# Nanobody design against a Thermotogota TIGR00725 family protein

Target, a TIGR00725 family protein from Thermotogota: MRIAVIGYSGKIDQSPVRELRDLCLALGKQIARQGHSLWSGGRDGVMALTSMGAASENGEVFGVLPYDEQEEIVQPCPYVKYPIYTGLDFQMRSCVLLKNADLVISIGGACGTAIEIFGAYGYGKPLVLMKNTGGVTERIAGWFDRSAPPFYLDYRKSAPVYIETNVEELTKYYAR

Starting nanobody, numbered sequentially along its chain: EVQLVESGGGLVQAGGSLRLSCVASGITVDEAELAWYRQPPGNERDWVATIYEDVIAYADSVKGRFTVSRDNAKNTLYLQMNSLEPEDTATYYCWDFNRDIWGQGTLVTVSS

The two are predicted to dock like this:
């Protein structure tokens, strides 16, 4: 499967990314151990930590990279084995990432992650929201108190949405 | 101010071993995400290995031959290079991921 990870950007030694280190590394390791490819925006934060976890297990690591505001190539983190240079801005590049994915996993994040959550849903992509990761992922997960999965973000039921706490629970979503 | 200083480079014959050091100041090596890169003559810098806390990742070209380690008391990162080949000839750099700070490099030459 092509498994896309979205979430917080920023420095890995600073909050809120620092507190998510073990989760991100474990997720990347699991994806690689299960024989799936890791896909991300290829940059920092959650993208870098999950990519490092996958690389530590000899995983296939893809990064879908944008241009910045100066129309310069944004450089991938070192763990990206297969960079894909889209020539697109951050938001348009995320559409390429999401449409190519078989499954999307969300970890915390801010406005860009929120756009990606609804983008994945609109593309019909199964989506897992990691609980206790803060940010917009946590806020959206909170919409579904007392409901049974799968959840849906609107009346059209475009894609199934799931909420999980532990990386170990994710293997049920890797089924063929 | 963060500084990284590499040492231990030199001339070695193919099949030989060498240990590189990267002494850090202004950061602690056990808390930082630190990497080794190398730049072969006339080529771009290539990622070699990264260590972050207890997780280590290696480039495919060096797996099984190179080992990253730390000495927290000396605030030093090491690269143990075994089974060296002429293709390993490069200037080797230590790099701090979050701060984007490089050392000055140490030259390794592997003769056939």
């Amino acid at each position: 499967m092509r498994i896309a990870v979205i979430g917080y950007s920023g420095k890995i030694d600073q909050s809120p990314v620092r507190e998510l280190r073990d989760l991100c590394l474990a997720l990347g390791k699991q994806i690689a151990r299960q024989g799936h490819s890791l896909w991300s925006g290829g940059r920092d934060g959650v993208m870098a930590l999950t990519s490092m976890g996958a690389a530590s297990e000899n995983g296939e690591v893809f990064g879908v990279l944008p241009y910045d505001e100066q129309e310069e190539i944004v450089q991938p983190c070192p763990y990206v084995k297969y960079p894909i240079y889209t020539g697109l801005d951050f938001q348009m590049r995320s559409c390429v990432l999401l449409k190519n994915a078989d499954l999307v996993i969300s970890i915390g994040g801010a406005c860009g992650t929120a756009i990606e959550i609804f983008g994945a849903y609109g593309y019909g992509k199964p989506l897992v929201l990691m609980k206790n990761t803060g940010g917009v992922t946590e806020r959206i997960a909170g919409w579904f108190d007392r409901s049974a999965p799968p959840f849906y973000l609107d009346y059209r039921k475009s894609a199934p949405v799931y909420i999980e706490t532990n990386v170990e629970e994710l293997t049920k979503y890797y089924a063929r | 101010e963060v500084q990284l200083v590499e040492s231990g480079g030199g001339l070695v014959q193919a099949g030989g071993s060498l240990r590189l050091s990267c002494v850090a100041s202004g950061i602690t090596v056990d808390e930082a995400e630190l990497a080794w890169y190398r730049q072969p003559p006339g080529n771009e810098r290539d990622w070699v290995a990264t260590i972050y806390e207890d997780v280590i990742a290696y480039a495919d070209s060096v797996k099984g031959r190179f080992t990253v380690s730390r000495d927290n008391a000396k605030n030093t990162l090491y690269l143990q290079m075994n089974s060296l080949e002429p293709e390993d000839t490069a200037t080797y750099y230590c790099w701090d991921f979050n701060r984007d700070i490089w050392g000055q490099g140490t030259l390794v030459t592997v003769s056939s």

All structures and outcomes here are computed predictions that have not been checked by experiment.

## E33Q

Glu33, in the binder's CDR1, lay against target Ile12 and Tyr79 and hydrogen-bonded to the tyrosine. With glutamine in its place, the variant was predicted to bind far worse than the starting design, which remained the parent sequence. No reliable pose emerged. Glutamine is similar in size and can also form hydrogen bonds, so the contacts do not explain so large a loss.

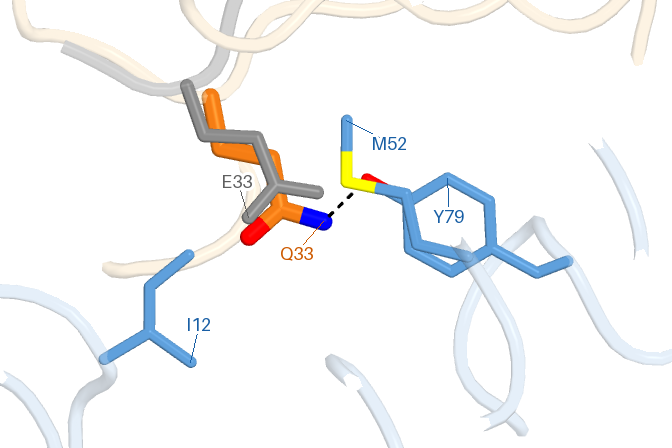
E33Q with target Ile12, Met52 and Tyr79, showing the old side chain in gray, the new one in orange and target residues in blue. Throughout, dashed lines are the polar contacts of just the one model drawn; the text counts only contacts that most of the models share.

## E53Q

In CDR2, Glu53 rested against target Arg21 and formed a salt bridge with it. Changing it to glutamine left predicted affinity about the same, and the mutation was not kept. Gln53 still touched Arg21, and binder Ala57 gained a contact with target Tyr79. The salt bridge apparently contributed little, as is common for ion pairs exposed to water.

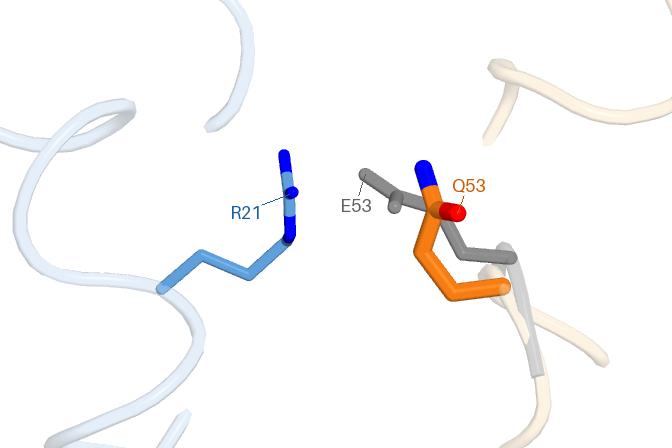
E53Q beside target Arg21.

## F97V

The ring of Phe97, in CDR3, contacted target Ile12, Ala48, Cys77 and Pro78. A variant with the smaller valine was predicted to bind about as well as the parent sequence, which was retained. Val97 made no lasting contact with the target, while binder Ala57 again reached Tyr79. Despite its many neighbors, the ring seemed dispensable.

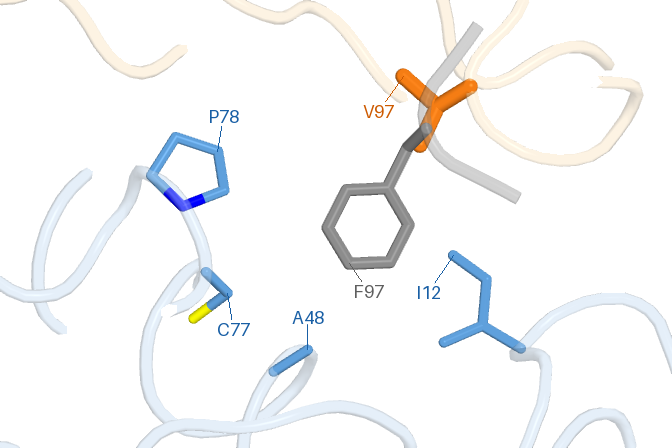
F97V with target Ile12, Ala48, Cys77 and Pro78.

## Y52R/D54T

Two CDR2 residues changed together. Tyr52, which sat among target Ile12, Arg21, Leu49 and Met52, became arginine, and Asp54, which had no stable target contact, became threonine. Predicted affinity decreased sharply, and the pair was discarded. The complex could not be modelled with confidence. Placing a positive charge in a largely nonpolar patch beside Arg21 is a plausible cause, though the two mutations were not separated.

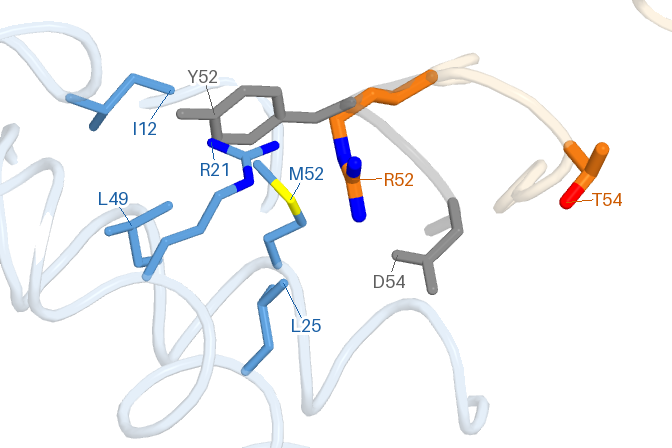
Y52R/D54T with target Ile12, Arg21, Leu25, Leu49 and Met52.

## A57Y/N98F

Ala57 in CDR2, which touched target Ala55 and Ser56, became tyrosine. Asn98 in CDR3 became phenylalanine; it had leaned on Asp13 and formed hydrogen bonds from its own backbone to Lys11 and to the backbone of Ile12. This variant was predicted to bind much worse and was dropped. It had no dependable pose. Tyrosine may have crowded the target helix, or phenylalanine may have disrupted the polar contacts with the loop, or both.

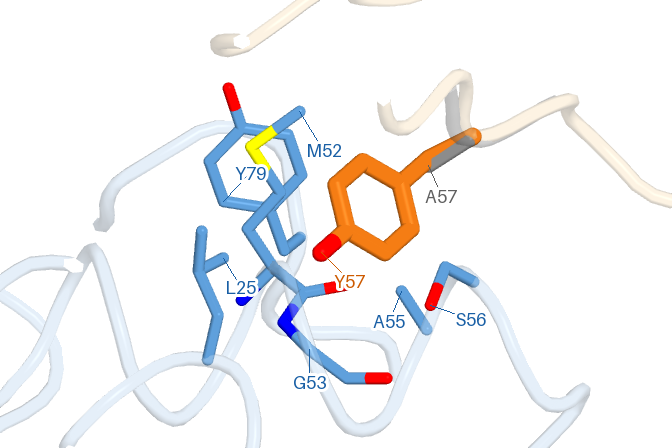
A57Y, laid onto the parent's pose, with target Leu25, Met52, Ala55, Ser56 and Tyr79.

## F97W

Here Phe97, the CDR3 neighbor of target Ile12, Ala48, Cys77 and Pro78, was enlarged to tryptophan. There was essentially no change in predicted affinity, so phenylalanine stayed. Trp97 touched only Ile12 and Ala48, and binder Asn98 picked up a contact with Ile12. With both valine and tryptophan tolerated, this position appeared insensitive to the size of a hydrophobic side chain.

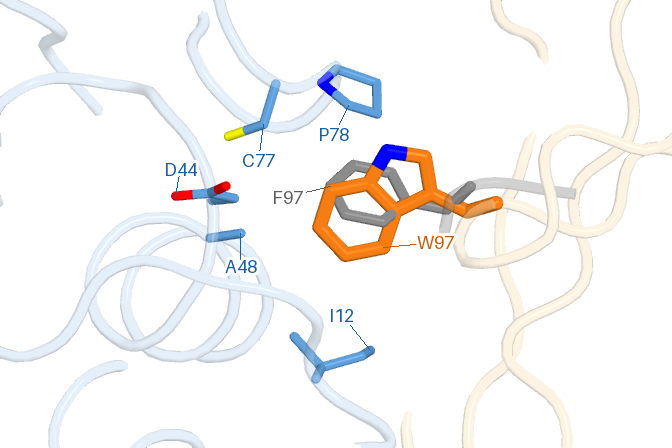
F97W with target Ile12, Asp44, Ala48, Cys77 and Pro78.

## Y52D

Aspartate alone replaced binder Tyr52, the CDR2 ring in contact with target Ile12, Arg21, Leu49 and Met52. Predicted affinity fell steeply, and the parent sequence stood. The model found no convincing placement for the binder. Although aspartate could in principle pair with Arg21, it is short and costly to strip of water, and probably could not cover the three hydrophobic residues.

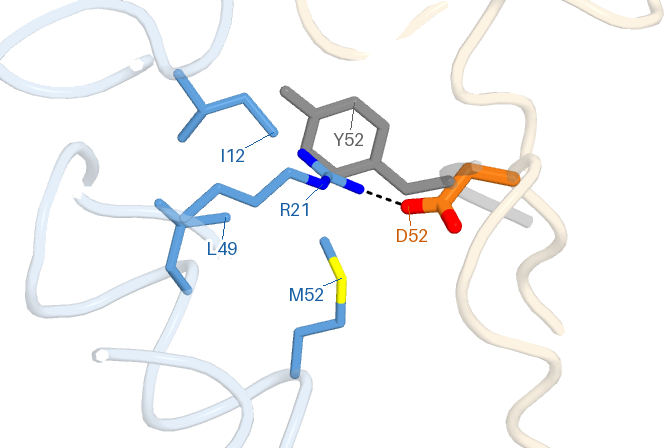
Y52D with target Ile12, Arg21, Leu49 and Met52.

## A57V

Ala57, the small CDR2 residue facing target Ala55 and Ser56, was changed to valine. The variant was predicted to bind better and became the parent sequence. Val57 kept both contacts and also reached Met52 and Tyr79. Elsewhere, binder Thr50 gained a hydrogen bond to Tyr79, and Val55 lost touch with target Lys29. The two extra methyl groups likely filled space between the target helix and Tyr79 without the bulk of a ring.

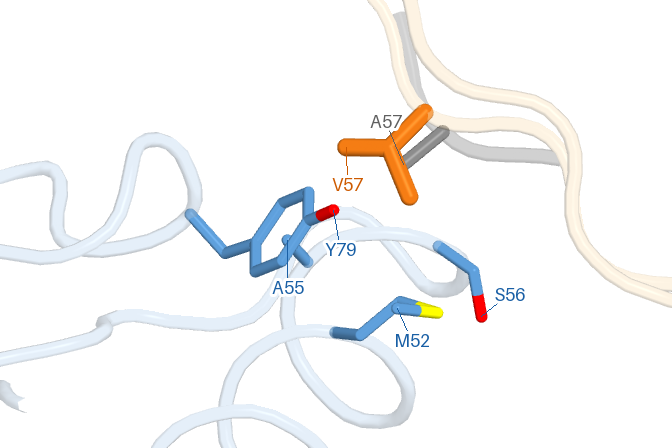
A57V with target Met52, Ala55, Ser56 and Tyr79.

## T50G/I56E

Thr50 in CDR2, which lay against target Tyr79 and hydrogen-bonded to it, became glycine. Ile56, which only grazed target Ser56, became glutamate. Predicted affinity decreased, and neither mutation was carried forward.

Neither new residue held a target contact, and the binder shifted. Its Tyr37, Val55 and Trp95 met target Pro78, Ser56 and Gln75, respectively, while Trp47 left Tyr79, Tyr52 left Arg21 and Val55 left Leu25. Removing the threonine's support for Tyr79 may have loosened the pose, but the new glutamate could also have contributed.

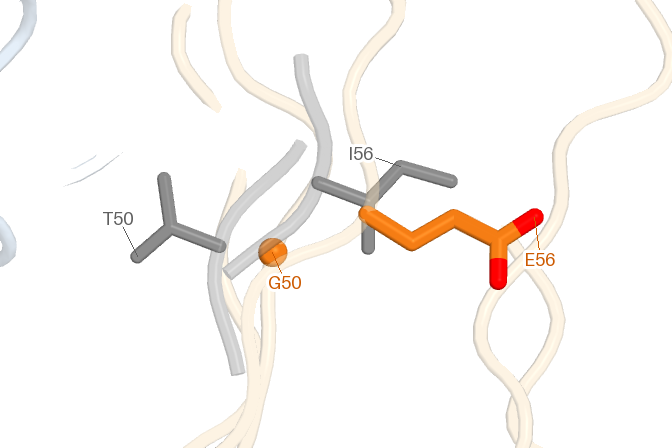
T50G/I56E, with the old binder laid onto the new pose and no target residue near enough to draw.

## E53S

Glu53 in CDR2, still salt-bridged to target Arg21, was shortened to serine. Predicted affinity increased, and Ser53 joined Val57 in the parent sequence. The serine only brushed Arg21 and Leu25, so new contacts do not account for the gain. Since glutamine had made no difference, the benefit may have come from a shorter side chain more than from removing the charge.

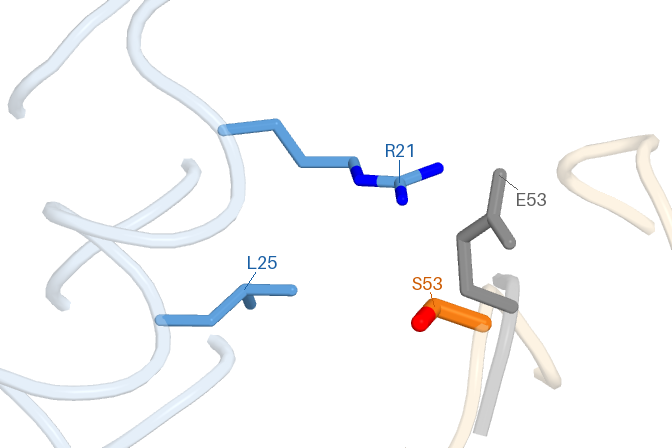
E53S with target Arg21 and Leu25.

## E33Y/N98S

Tyrosine replaced Glu33 in CDR1, a hydrogen-bond partner of target Tyr79, and serine replaced Asn98 in CDR3, which at this stage rested against Asp13. Together they gave a variant that was predicted to bind better, and both were adopted. Tyr33 preserved the bond to Tyr79 and laid its ring against Ile12 and Met52, while Ser98 stayed next to Asp13. The added nonpolar contact is a plausible source of the gain, although neither mutation was tested alone.

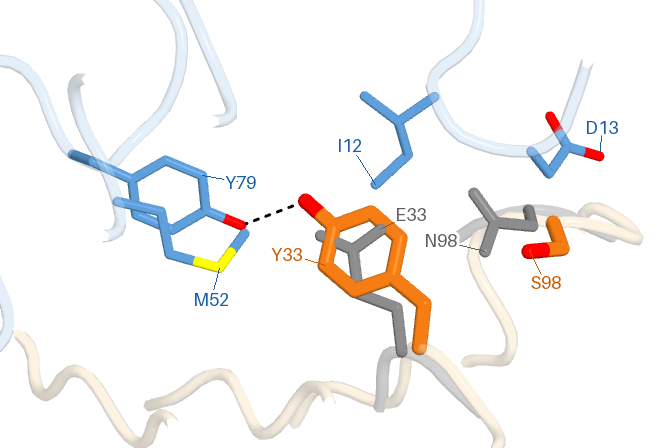
E33Y/N98S with target Ile12, Asp13, Met52 and Tyr79.

## Y52D with Tyr33 present

In the updated parent sequence, binder Tyr52 still contacted target Ile12, Arg21, Leu49 and Met52, and it was again exchanged for aspartate. The variant was predicted to bind far worse and was set aside. As before, no trustworthy pose was found. Tyr33 shared two of those target residues but apparently could not compensate for the missing ring.

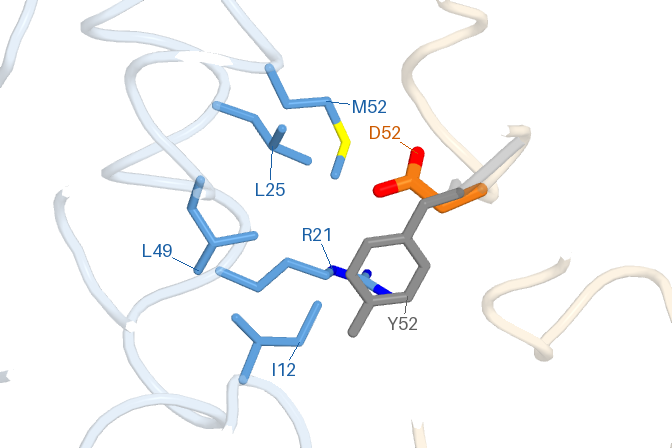
Y52D, laid onto the parent's pose, with target Ile12, Arg21, Leu25, Leu49 and Met52.

## S98D

Ser98 in CDR3, whose only target contact was Asp13, became aspartate. A large increase in predicted affinity made this variant the parent sequence.

Asp98 nestled against target Lys11, Ile12 and Asp13. It hydrogen-bonded to the backbones of Ile12 and Asp13, and its own backbone bonded to Lys11. Binder Tyr33 moved off Met52 and onto Asp13, forming a hydrogen bond through its backbone. Thr50 gained contact with Met52 but lost its bond to Tyr79, and a salt bridge between binder Asp54 and target Lys29 disappeared.

A short carboxylate is well suited to accepting hydrogen bonds from backbone NH groups. Its fit to this loop probably outweighed repulsion from the nearby Asp13 side chain.

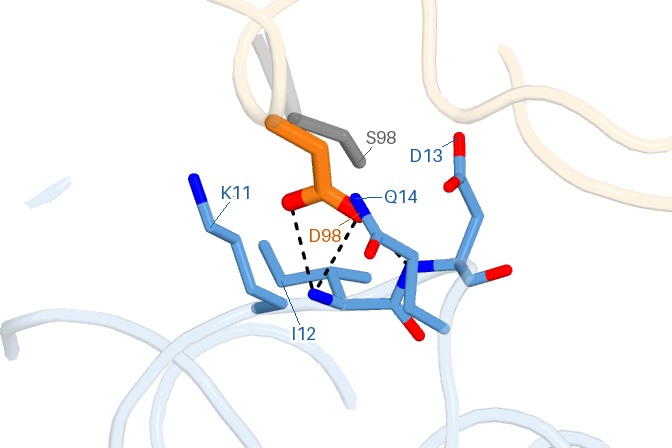
S98D, with the old binder laid onto the new pose, beside target Lys11, Ile12, Asp13 and Gln14.

## T50A/Y52H

In CDR2, alanine replaced Thr50, which touched target Met52 and Tyr79. Histidine replaced Tyr52, which touched Ile12, Asp13, Arg21, Leu49 and Met52. The variant was predicted to bind much worse, so the parent sequence was kept.

Ala50 retained only Tyr79, and His52 no longer reached Asp13 or Leu49. Binder Tyr33 returned to Met52, giving up its contact and hydrogen bond with Asp13, while binder Asp96 no longer sat near that like charge. The two smaller side chains probably left the hydrophobic patch underfilled, though their separate shares are unknown.

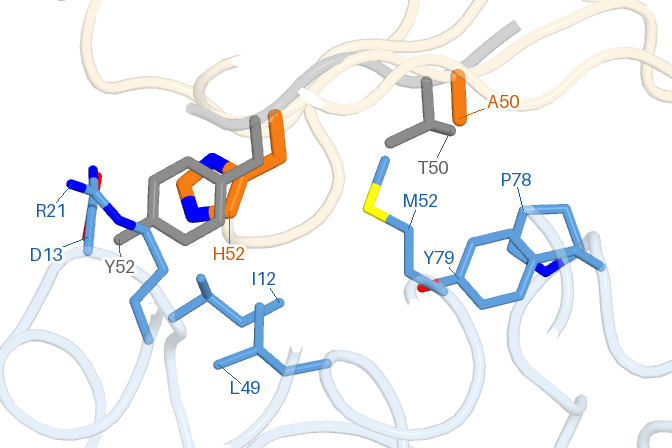
T50A/Y52H with target Ile12, Asp13, Arg21, Leu49, Met52, Pro78 and Tyr79.

## D98R

Asp98 in CDR3 was hydrogen-bonded along the target loop from Lys11 to Asp13, close to the negative charge of Asp13. Substituting arginine decreased predicted affinity greatly, and aspartate was retained. The binder had no well-defined pose. Arginine complements Asp13 in charge, but it is long and its side chain donates hydrogen bonds, so it likely could not reproduce the close fit to the backbone.

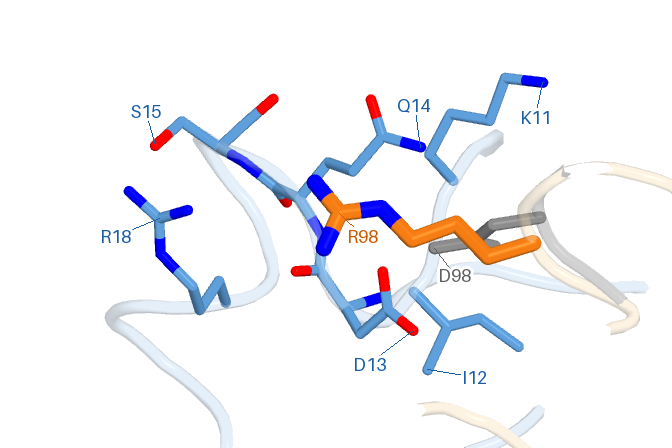
D98R, laid onto the parent's pose, with target Lys11, Ile12, Asp13, Gln14, Ser15 and Arg18.

## Y33I

Tyr33 in CDR1 lay against target Ile12 and Asp13, with a backbone hydrogen bond to Asp13 and another hydrogen bond to Tyr79. With isoleucine there, the variant was predicted to bind far worse and was not taken further.

Ile33 touched Ile12 and Met52 but made neither bond. Binder Tyr52 left Ile12 and Asp13, meeting Leu25 and hydrogen-bonding to Arg21, while Thr50 traded its Met52 contact for a bond to Tyr79. Hydrophobicity alone seemed insufficient at position 33, where tyrosine may also have helped position the neighboring binder residues.

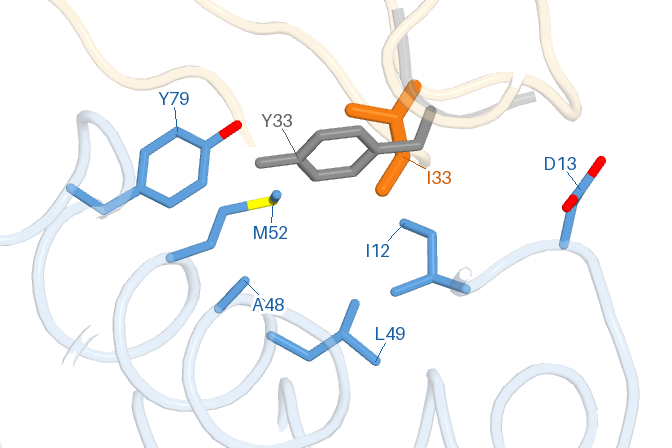
Y33I with target Ile12, Asp13, Ala48, Leu49, Met52 and Tyr79.

## V55P

Val55 in CDR2, which contacted target Leu25 and Met52, was changed to proline. Predicted affinity dropped heavily, leaving the parent sequence in place. No credible complex was obtained. Proline is also nonpolar, but it restricts the backbone and lacks an amide hydrogen, so it may have distorted the CDR2 hairpin.

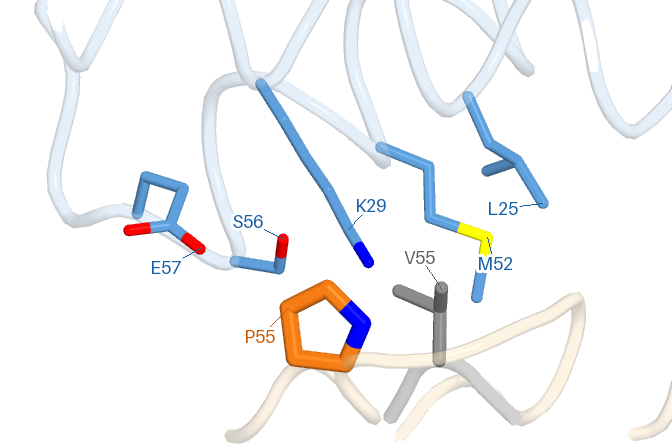
V55P, laid onto the parent's pose, with target Leu25, Lys29, Met52, Ser56 and Glu57.

## Y52P/S53T

Proline replaced Tyr52, the CDR2 partner of target Ile12, Asp13, Arg21, Leu49 and Met52, and threonine replaced Ser53, which touched Arg21. This pair was predicted to bind far worse and was not adopted. The binder's placement was too uncertain to read contacts from. Loss of the ring is the likelier cause, in line with the other substitutions at position 52, but the effect of Thr53 was not isolated.

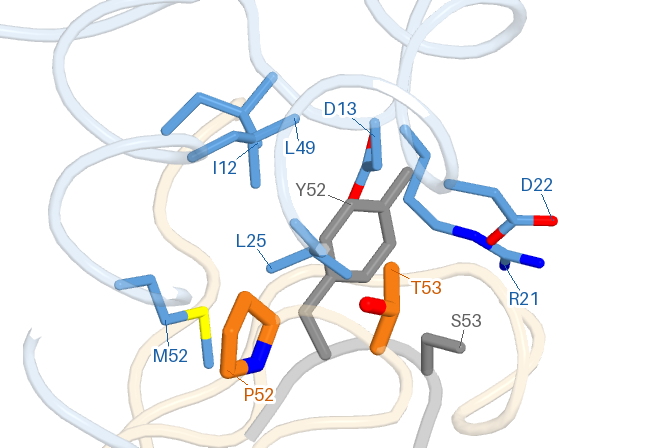
Y52P/S53T, laid onto the parent's pose, with target Ile12, Asp13, Arg21, Asp22, Leu25, Leu49 and Met52.

## Final design

The best design was the variant produced by S98D, which carried E33Y/E53S/A57V/N98D relative to the start. It was predicted to bind far better than the starting nanobody, with a confidently modelled interface.

Final sequence: EVQLVESGGGLVQAGGSLRLSCVASGITVDEAYLAWYRQPPGNERDWVATIYSDVIVYADSVKGRFTVSRDNAKNTLYLQMNSLEPEDTATYYCWDFDRDIWGQGTLVTVSS

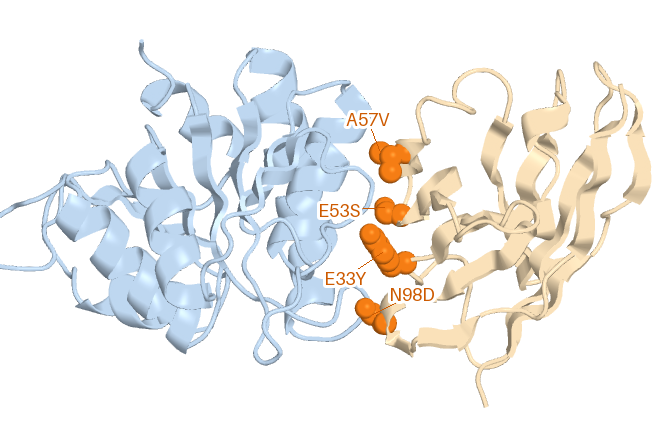
The whole final complex, with the target in pale blue, the binder in pale orange and side chains that differ from the start as orange spheres.

## What the predictions favor

The predictions favor close coverage of the target's hydrophobic patch around Ile12, Leu49, Met52 and Tyr79. Binder position 52 needed its tyrosine in every variant that changed it. Position 33 did best with tyrosine, which combined nonpolar contact with a hydrogen bond to Tyr79. Valines at 55 and 57 suited the helical surface around Leu25, Met52, Ala55 and Ser56. Thr50 and framework Trp47 also supported Tyr79, although neither was tested alone.

At the target loop from Lys11 to Asp13, the predictions favor aspartate at binder position 98, apparently for its hydrogen bonds to the backbone, with binder Arg99 supplying a salt bridge to Asp13. Position 53 preferred a small serine to a salt bridge with Arg21, and position 97 tolerated hydrophobic side chains of quite different sizes.

The changes to avoid are charged or smaller residues at 52, glutamine or isoleucine at 33, proline at 55 and arginine at 98. Aromatic rings at 57 and 98 and trimming Thr50 are also suspect, though these appeared only in paired mutations. On this surface, shape and hydrogen bonding were better guides to predicted affinity than matching opposite charges.